Engineer: The binder covers a surface made of a short helical stretch, several strands and a loop, on an archaeal alpha-galactosidase NEW3 domain-containing protein, possibly a single domain of it.

The target sequence is MKLLDIFGKKDVGEELTKKIPYGMKLSFHPYRLNANKMESVMLIIELKNLKEEVLLTSVVVQLPKNLGFDQTALSNAREIRLGELRPGEEKVVKVEVWGNPRTDAGEYPVDVTAICHYRNYGYMLNAEKKNVVLRAV

The starting design, a 64-residue minibinder, is MTRRELKERLLREAARGFRAANAEDAAKEPRSPVEKLRGFLEIFARYQALIRLIEEIPEDEDDQ

Structure prediction before any mutation:
């Protein structure tokens, strides 16, 4: 069945068949956060376009309670617009993740979703979600 | 109509439905990045489930 012939513009049907558009590797550097301190680590997102077409790409990072993207911790979600990724193109995104005096020792799941868009960033076609655990010690 | 032709028609209707639902959700105002993503993921999961059911329709007897 060739869903490509049906849609005309984007292969929406191919995306619905659960083909994974991105290779994504997540890590922290350093890989542990000091508990109960106003300190940060770097979340490293390595993203590769696995498709044979250009993908308009964004990333959404979602932090659990008691982590922030800066010392204010006013937001726990951040959208990063990466533009178009060519077939096989890799990008590395680095995001600071901050603890604070209330960040007790424990495990903190961080969700990262890579999103493929059509038309513009307001239209989502596919998404690949992964999580990574940040340990505070 | 053959089972193959039925599957193709159902897939076309599913794709049209997904595009329409996706566009309607994208037009909502205003939402945080998390809310937008949640809305999309719900729609995407619904249509993926539908596609899986359609793909399970056997074709072998209707191709003769």
């Amino acid at each position: 069945m060739k869903l490509l012939d049906i849609f005309g513009k984007k292969d929406v049907g191919e995306e619905l068949t659960k083909k994974i558009p991105y290779g994504m590797k997540l890590s922290f550097h350093p890989y542990r956060l000091n508990a109960n301190k106003m300190e940060s680590v770097m979340l490293i997102i390595e993203l590769k376009n696995l498709k044979e077409e250009v993908l308009l790409t964004s990333v959404v990072v979602q932090l659990p309670k008691n982590l922030g993207f800066d010392q204010t911790a006013l937001s726990n979600a951040r959208e990063i617009r990466l533009g178009e990724l060519r077939p096989g193109e890799e990008k590395v995104v680095k995001v600071e993740v901050w603890g604070n005096p209330r960040t007790d020792a424990g495990e903190y799941p961080v969700d990262v979703t890579a999103i493929c868009h059509y038309r513009n960033y307001g239209y989502m076609l596919n998404a690949e979600k992964k999580n990574v655990v940040l340990r505070a010690v | 109509m053959t089972r193959r032709e039925l599957k193709e028609r159902l897939l076309r209707e599913a794709a049209r439905g997904f595009r329409a639902a996706n566009a309607e959700d994208a037009a909502k105002e205003p939402r945080s990045p998390v809310e937008k993503l949640r809305g999309f993921l719900e729609i995407f999961a619904r249509y993926q489930a539908l596609i899986r059911l359609i793909e399970e329709i056997p074709e072998d007897e209707d191709d003769q």

Analyst: All structures and binding effects here are computed predictions, not experimental findings. The binder's first helix starts out against the target's N-terminal segment and the loop around Tyr123, while its second lies across the strands and reaches target Leu16. Each trial is compared with the parent, the best design so far.

Engineer: What does Leu11Met do in the first helix?

Analyst: The predicted effect is neutral, so the parent stays. Methionine rests against target Leu3 just as leucine does, one hydrophobic side chain standing in for another.

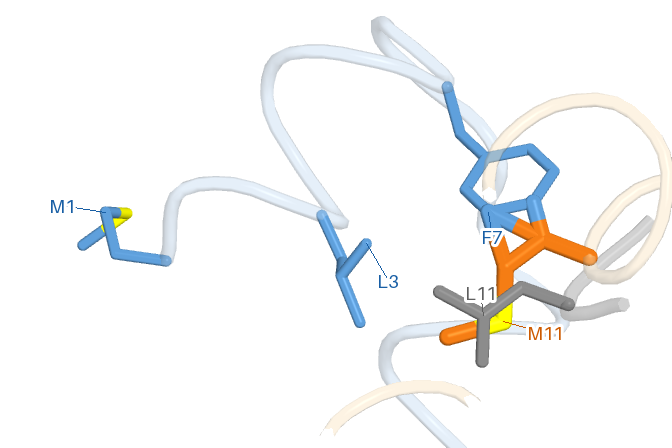
Leu11Met near target Met1, Leu3 and Phe7, with the old side chain gray, the new one orange and target residues blue. Here and below, any dashes link polar atoms that lie close in one sampled model; the discussion ignores those that don't recur across predictions.

Engineer: And Phe18Val+Leu41Ala, one in each helix?

Analyst: That variant is predicted to bind worse and is dropped. In the parent, Phe18 lies against target Leu16 and Leu41 grazes target Ala127. The variant has no reliable placement. Both substitutions remove hydrophobic bulk, which may weaken the interface or the binder's own core, but their effects cannot be separated.

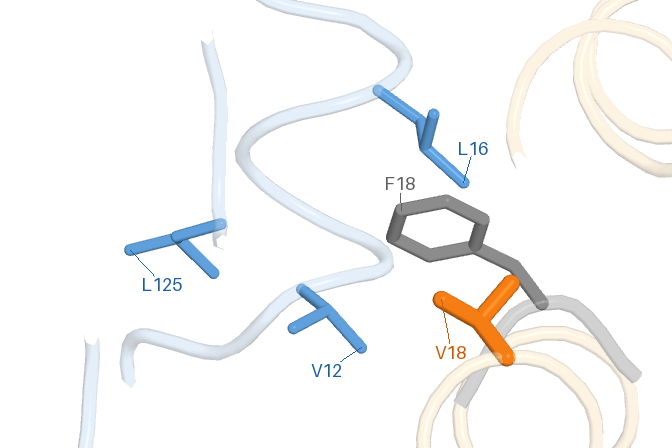
Phe18Val with target Val12, Leu16 and Leu125.

Engineer: What about Ala23Val, in the first helix?

Analyst: The predicted effect is negative, and alanine stays. It only brushes target Tyr118 and Tyr123, and with valine the binding arrangement becomes uncertain. A branched side chain may crowd this spot, and valine also suits helices less well.

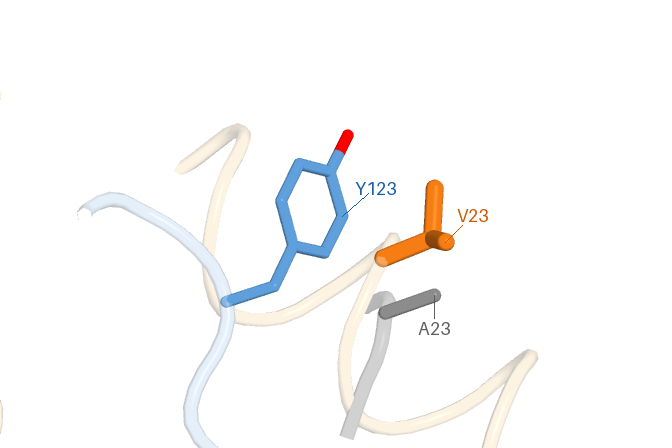
Ala23Val beside target Tyr123.

Engineer: How does Arg12Lys fare, in the same helix?

Analyst: Predicted binding is about the same, so arginine remains. Both residues are long and positively charged, and both lean on target Ile6, a contact that apparently needs nothing specific to arginine.

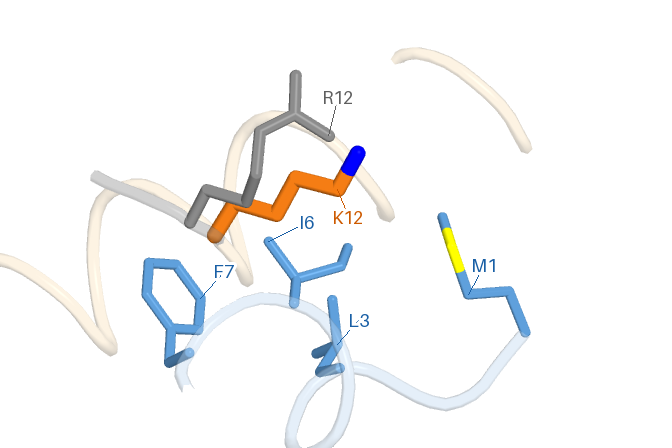
Arg12Lys with target Met1, Leu3, Ile6 and Phe7.

Engineer: What comes of Val34Glu+Leu41Tyr, in the second helix?

Analyst: The predicted effect is neutral, and neither is kept. Position 34 trades target Gln62 for Ala77, while Tyr41 goes beyond leucine's light touch to sit against target Thr113 and Ala127. Binder Pro33 gains target Val60 and binder Lys36 forms a salt bridge with target Glu79, but binder Phe44 loses target Glu15. New contacts do not guarantee a better design.

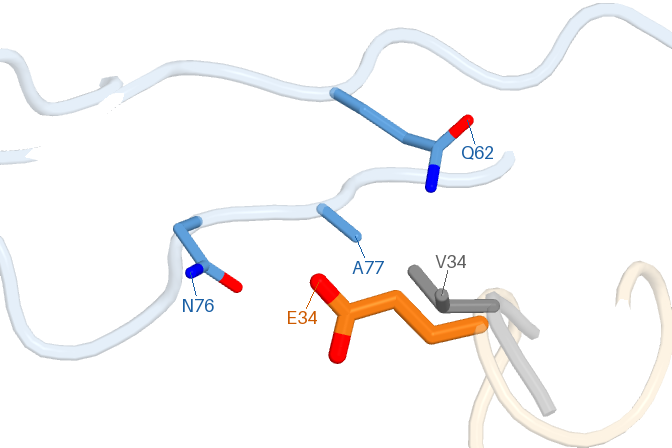
Val34Glu with target Gln62, Asn76 and Ala77.

Engineer: And Leu11Trp+Lys36Leu, across both helices?

Analyst: The pair is predicted to bind far worse and is discarded. The parent has Leu11 against target Leu3 and Lys36 near the like-charged target Arg81. Removing that possible repulsion sounds helpful, yet no dependable complex emerges. Tryptophan may be too bulky, or leucine may suit position 36 poorly.

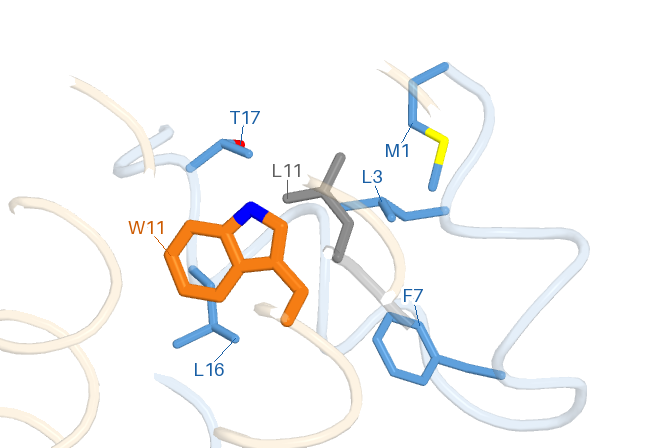
Leu11Trp, overlaid on the parent's pose, with target Leu3, Phe7 and Leu16.

Engineer: What happens with Ala15Tyr, in the first helix?

Analyst: The predicted effect is positive, and this becomes the parent. Alanine scarcely reaches target Phe7, whereas tyrosine settles against target Gly13 and Leu16. The ring probably fills space that a methyl group leaves empty, outweighing binder Arg12's lost contact with target Ile6.

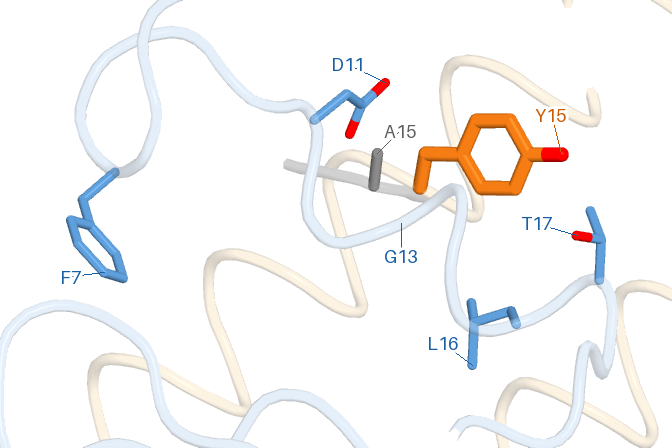
Ala15Tyr with target Phe7, Gly13 and Leu16.

Engineer: How about Lys36Met, in the second helix?

Analyst: It is predicted to bind worse, so lysine stays. Methionine makes fuller contact with target Gly122 and Met124, which lysine only skims, so packing does not explain the result. The positive charge may be useful, perhaps because target Glu79 is nearby.

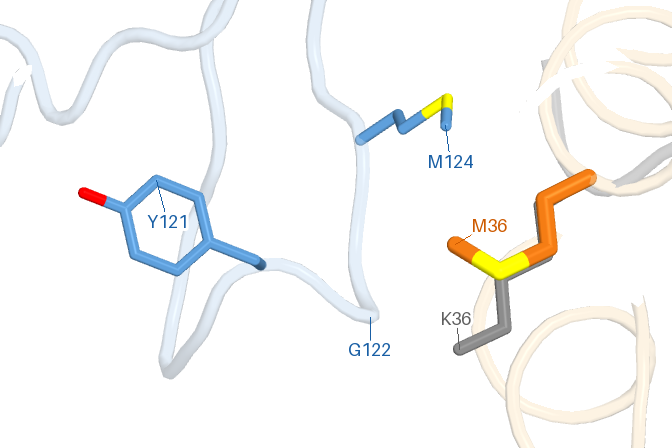
Lys36Met with target Tyr121, Gly122 and Met124.

Engineer: And Lys36Arg+Tyr47Lys, both in that helix?

Analyst: The predicted effect is strongly negative, and the parent stands. There, Lys36 lightly touches target Gly122 and Met124, and Tyr47 rests on target Leu16. The variant cannot be placed with confidence. Losing the aromatic ring is the more drastic chemical change, but this trial cannot assign blame.

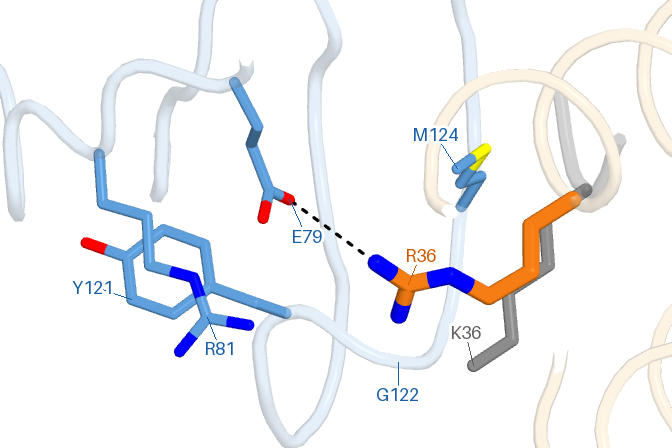
Lys36Arg with target Glu79, Arg81, Gly122 and Met124.

Engineer: What does Pro33Ile do, early in the second helix?

Analyst: The design is predicted to bind better, and Ile33 is carried forward. Proline contacts target Glu79, and isoleucine keeps that contact while adding target Val60. Its larger hydrophobic side chain likely covers the strand surface more fully, although binder Leu37 loses touch with target Met124.

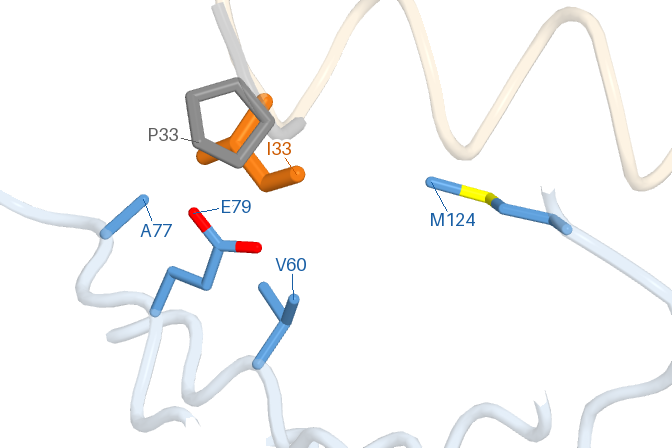
Pro33Ile with target Val60, Ala77, Glu79 and Met124.

Engineer: And Gln48His, further along that helix?

Analyst: Here the predicted effect is negative, so glutamine remains. It lies against target Leu16, whereas histidine hydrogen-bonds to that residue's backbone. In this setting the bond may not repay the lost packing.

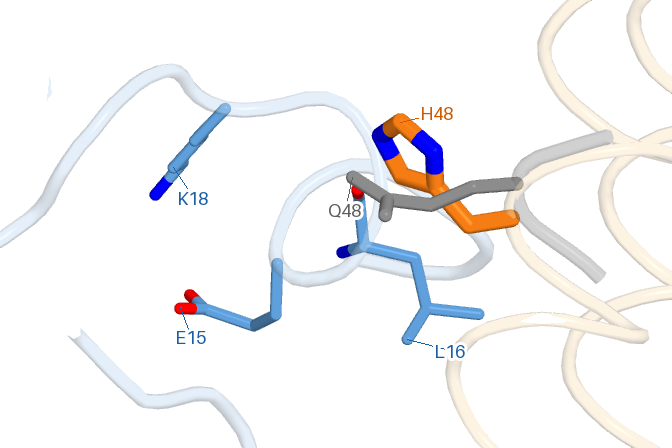
Gln48His with target Glu15, Leu16 and Lys18.

Engineer: What about Lys36Arg+Phe44Leu, also in the second helix?

Analyst: Together they are predicted to bind better, giving a new parent. Lys36 just reaches target Met124, while arginine sits against target Gly122 and hydrogen-bonds to its backbone. Phe44 presses on target Glu15, Leu16 and Asn126, while the smaller leucine only grazes target Leu125, Asn126 and Ala127.

The binder also shifts, its Tyr15 gaining target Glu14 and its Ile51 losing target Leu16. Less bulk at 44 may permit a better seating, but neither substitution can be credited alone. Arginine at 36 is evidently acceptable with this partner.

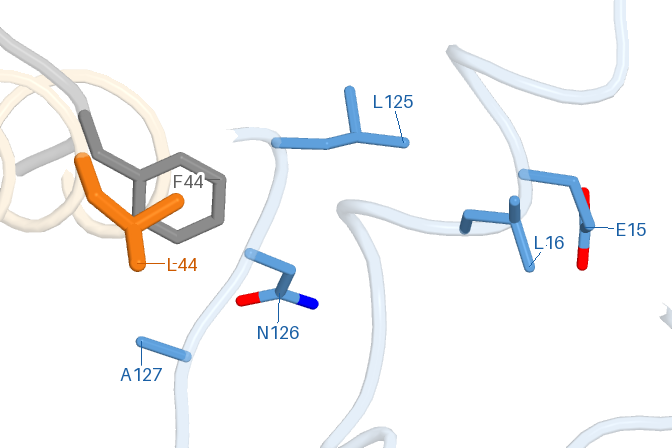
Phe44Leu with target Glu15, Leu16, Leu125, Asn126 and Ala127.

Engineer: How does Phe18Tyr+Asp25Glu fare, in the first helix?

Analyst: The predicted effect is positive, and both are kept. Phe18 lies against target Thr17, whereas tyrosine, with its added hydroxyl, hydrogen-bonds to the backbone of target Leu125. Binder Asn22 gains packing and a hydrogen bond with target Tyr118, and binder Phe40 gains target Ala127. Neither acid at 25 makes a lasting target contact, so tyrosine is the likelier cause, though glutamate could help by favoring the helix.

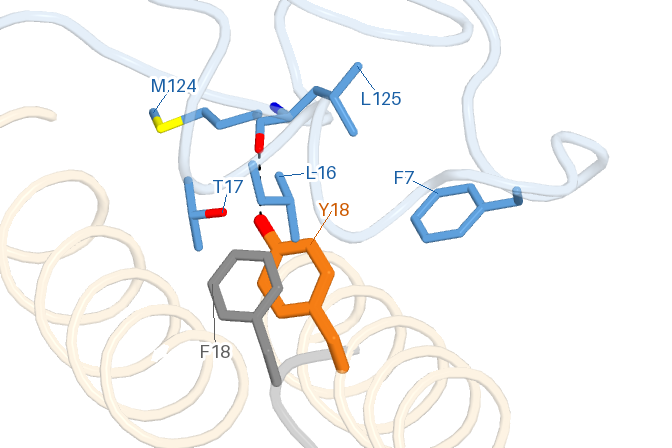
Phe18Tyr with target Thr17, Met124 and Leu125.

Engineer: What of Leu44Ile, in the second helix?

Analyst: This variant is predicted to bind far worse, so leucine stays. Both isomers rest on target Asn126, and binder Tyr18 even picks up target Val12, so the contacts leave the drop unexplained. Isoleucine branches closer to the backbone than leucine or phenylalanine, which may fit this helical position badly.

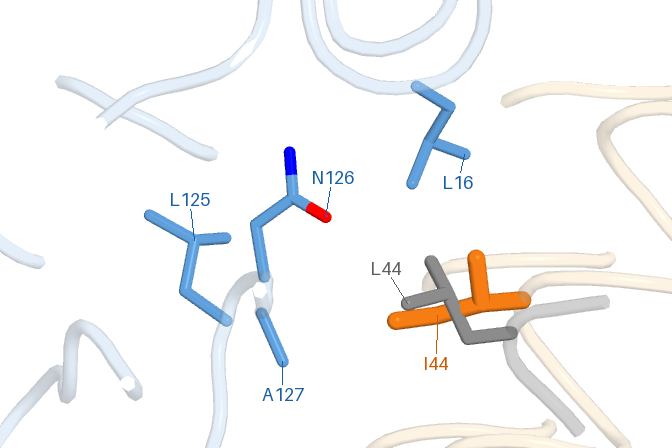
Leu44Ile with target Leu16, Leu125, Asn126 and Ala127.

Engineer: And Leu11Ser+Gln48His, one in each helix?

Analyst: The predicted effect is positive, and the pair enters the parent. Leu11 by now has no stable target contact, while serine lightly touches target Glu14 and Lys18. Gln48 skims target Thr17 and Asn126, whereas histidine hydrogen-bonds to the Thr17 backbone. Binder Arg12 gains a salt bridge with target Glu14, and binder Tyr15 and Tyr18 close onto target Thr17. Binder Asn22 loses its packing against target Tyr118.

Gln48His alone is unfavorable in the earlier parent, where it bonds to target Leu16. The shifted pose, the serine or both may account for the difference.

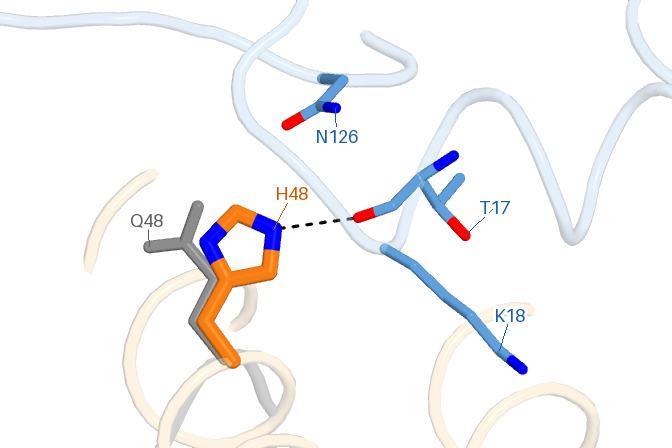
Gln48His, with the previous binder overlaid on the new pose, near target Thr17, Lys18 and Asn126.

Engineer: What does Tyr47Lys do by itself, in the second helix?

Analyst: It is predicted to bind worse and is not kept. Tyrosine both lies against target Thr17 and hydrogen-bonds to it, while lysine offers only a bond to its backbone. Binder Arg12 also loses its salt bridge, Tyr15 loses target Thr17, and Phe40 loses target Ala127. The ring seems to brace the wider interface, consistent with the earlier pair containing Tyr47Lys.

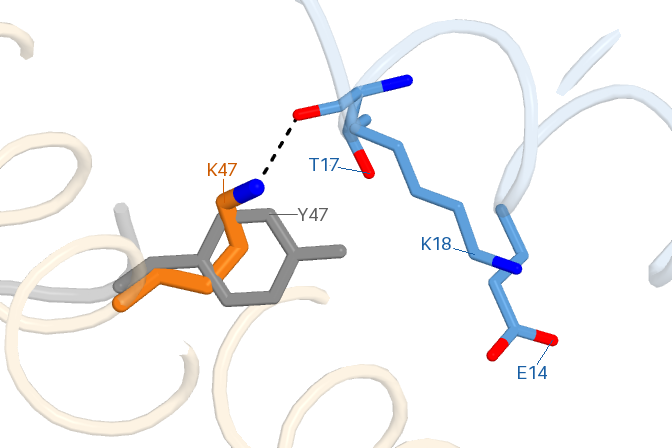
Tyr47Lys with target Glu14, Thr17 and Lys18.

Engineer: Which design comes out best overall?

Analyst: The one carrying Leu11Ser+Ala15Tyr+Phe18Tyr+Asp25Glu+Pro33Ile+Lys36Arg+Phe44Leu+Gln48His. It is predicted to bind far better than the start, with a confidently modelled interface.

Its sequence is MTRRELKERLSREAYRGYRAANAEEAAKEPRSIVERLRGFLEILARYHALIRLIEEIPEDEDDQ

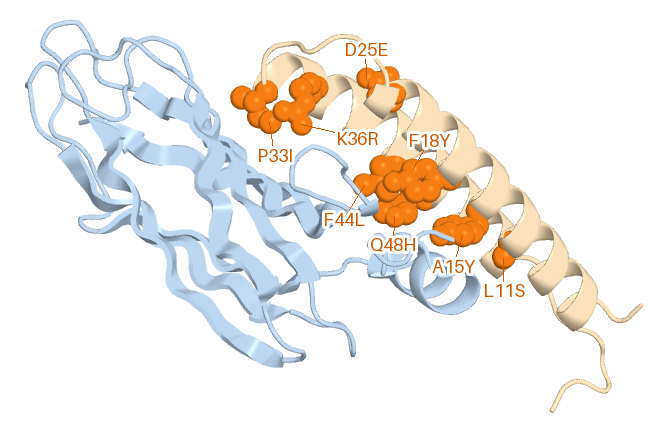
The whole final complex, with the target pale blue, the binder pale orange and side chains that differ from the start as orange spheres.

Engineer: So what does this target want from a binder?

Analyst: Around the target's helical stretch, the predictions favor aromatic side chains that also hydrogen-bond. Binder Tyr15, Tyr18 and Tyr47 gather around target Thr17, bonding respectively to the target's Glu14 backbone, Leu125 backbone and Thr17 itself. Binder His48 adds a backbone bond there, though its value depends on context. Binder Arg12 and Glu55 form salt bridges with target Glu14 and Lys19.

Across the strands, they favor hydrophobic side chains. Binder Ile33, Leu37 and Leu41 cover the patch of target Val60, Thr113 and Ile115, while Phe40 and Leu44 cover target Met124 through Ala127. Near the loop, binder Asn22 hydrogen-bonds to target Tyr118 and the Met124 backbone, Ala26 meets target Tyr123, and a long, positively charged residue at 36 lies against target Met124.

The predictions argue against valine at binder position 23, methionine at 36, isoleucine at 44 and lysine at 47. They also disfavor shrinking 18 and 41 together, or pairing tryptophan at 11 with leucine at 36.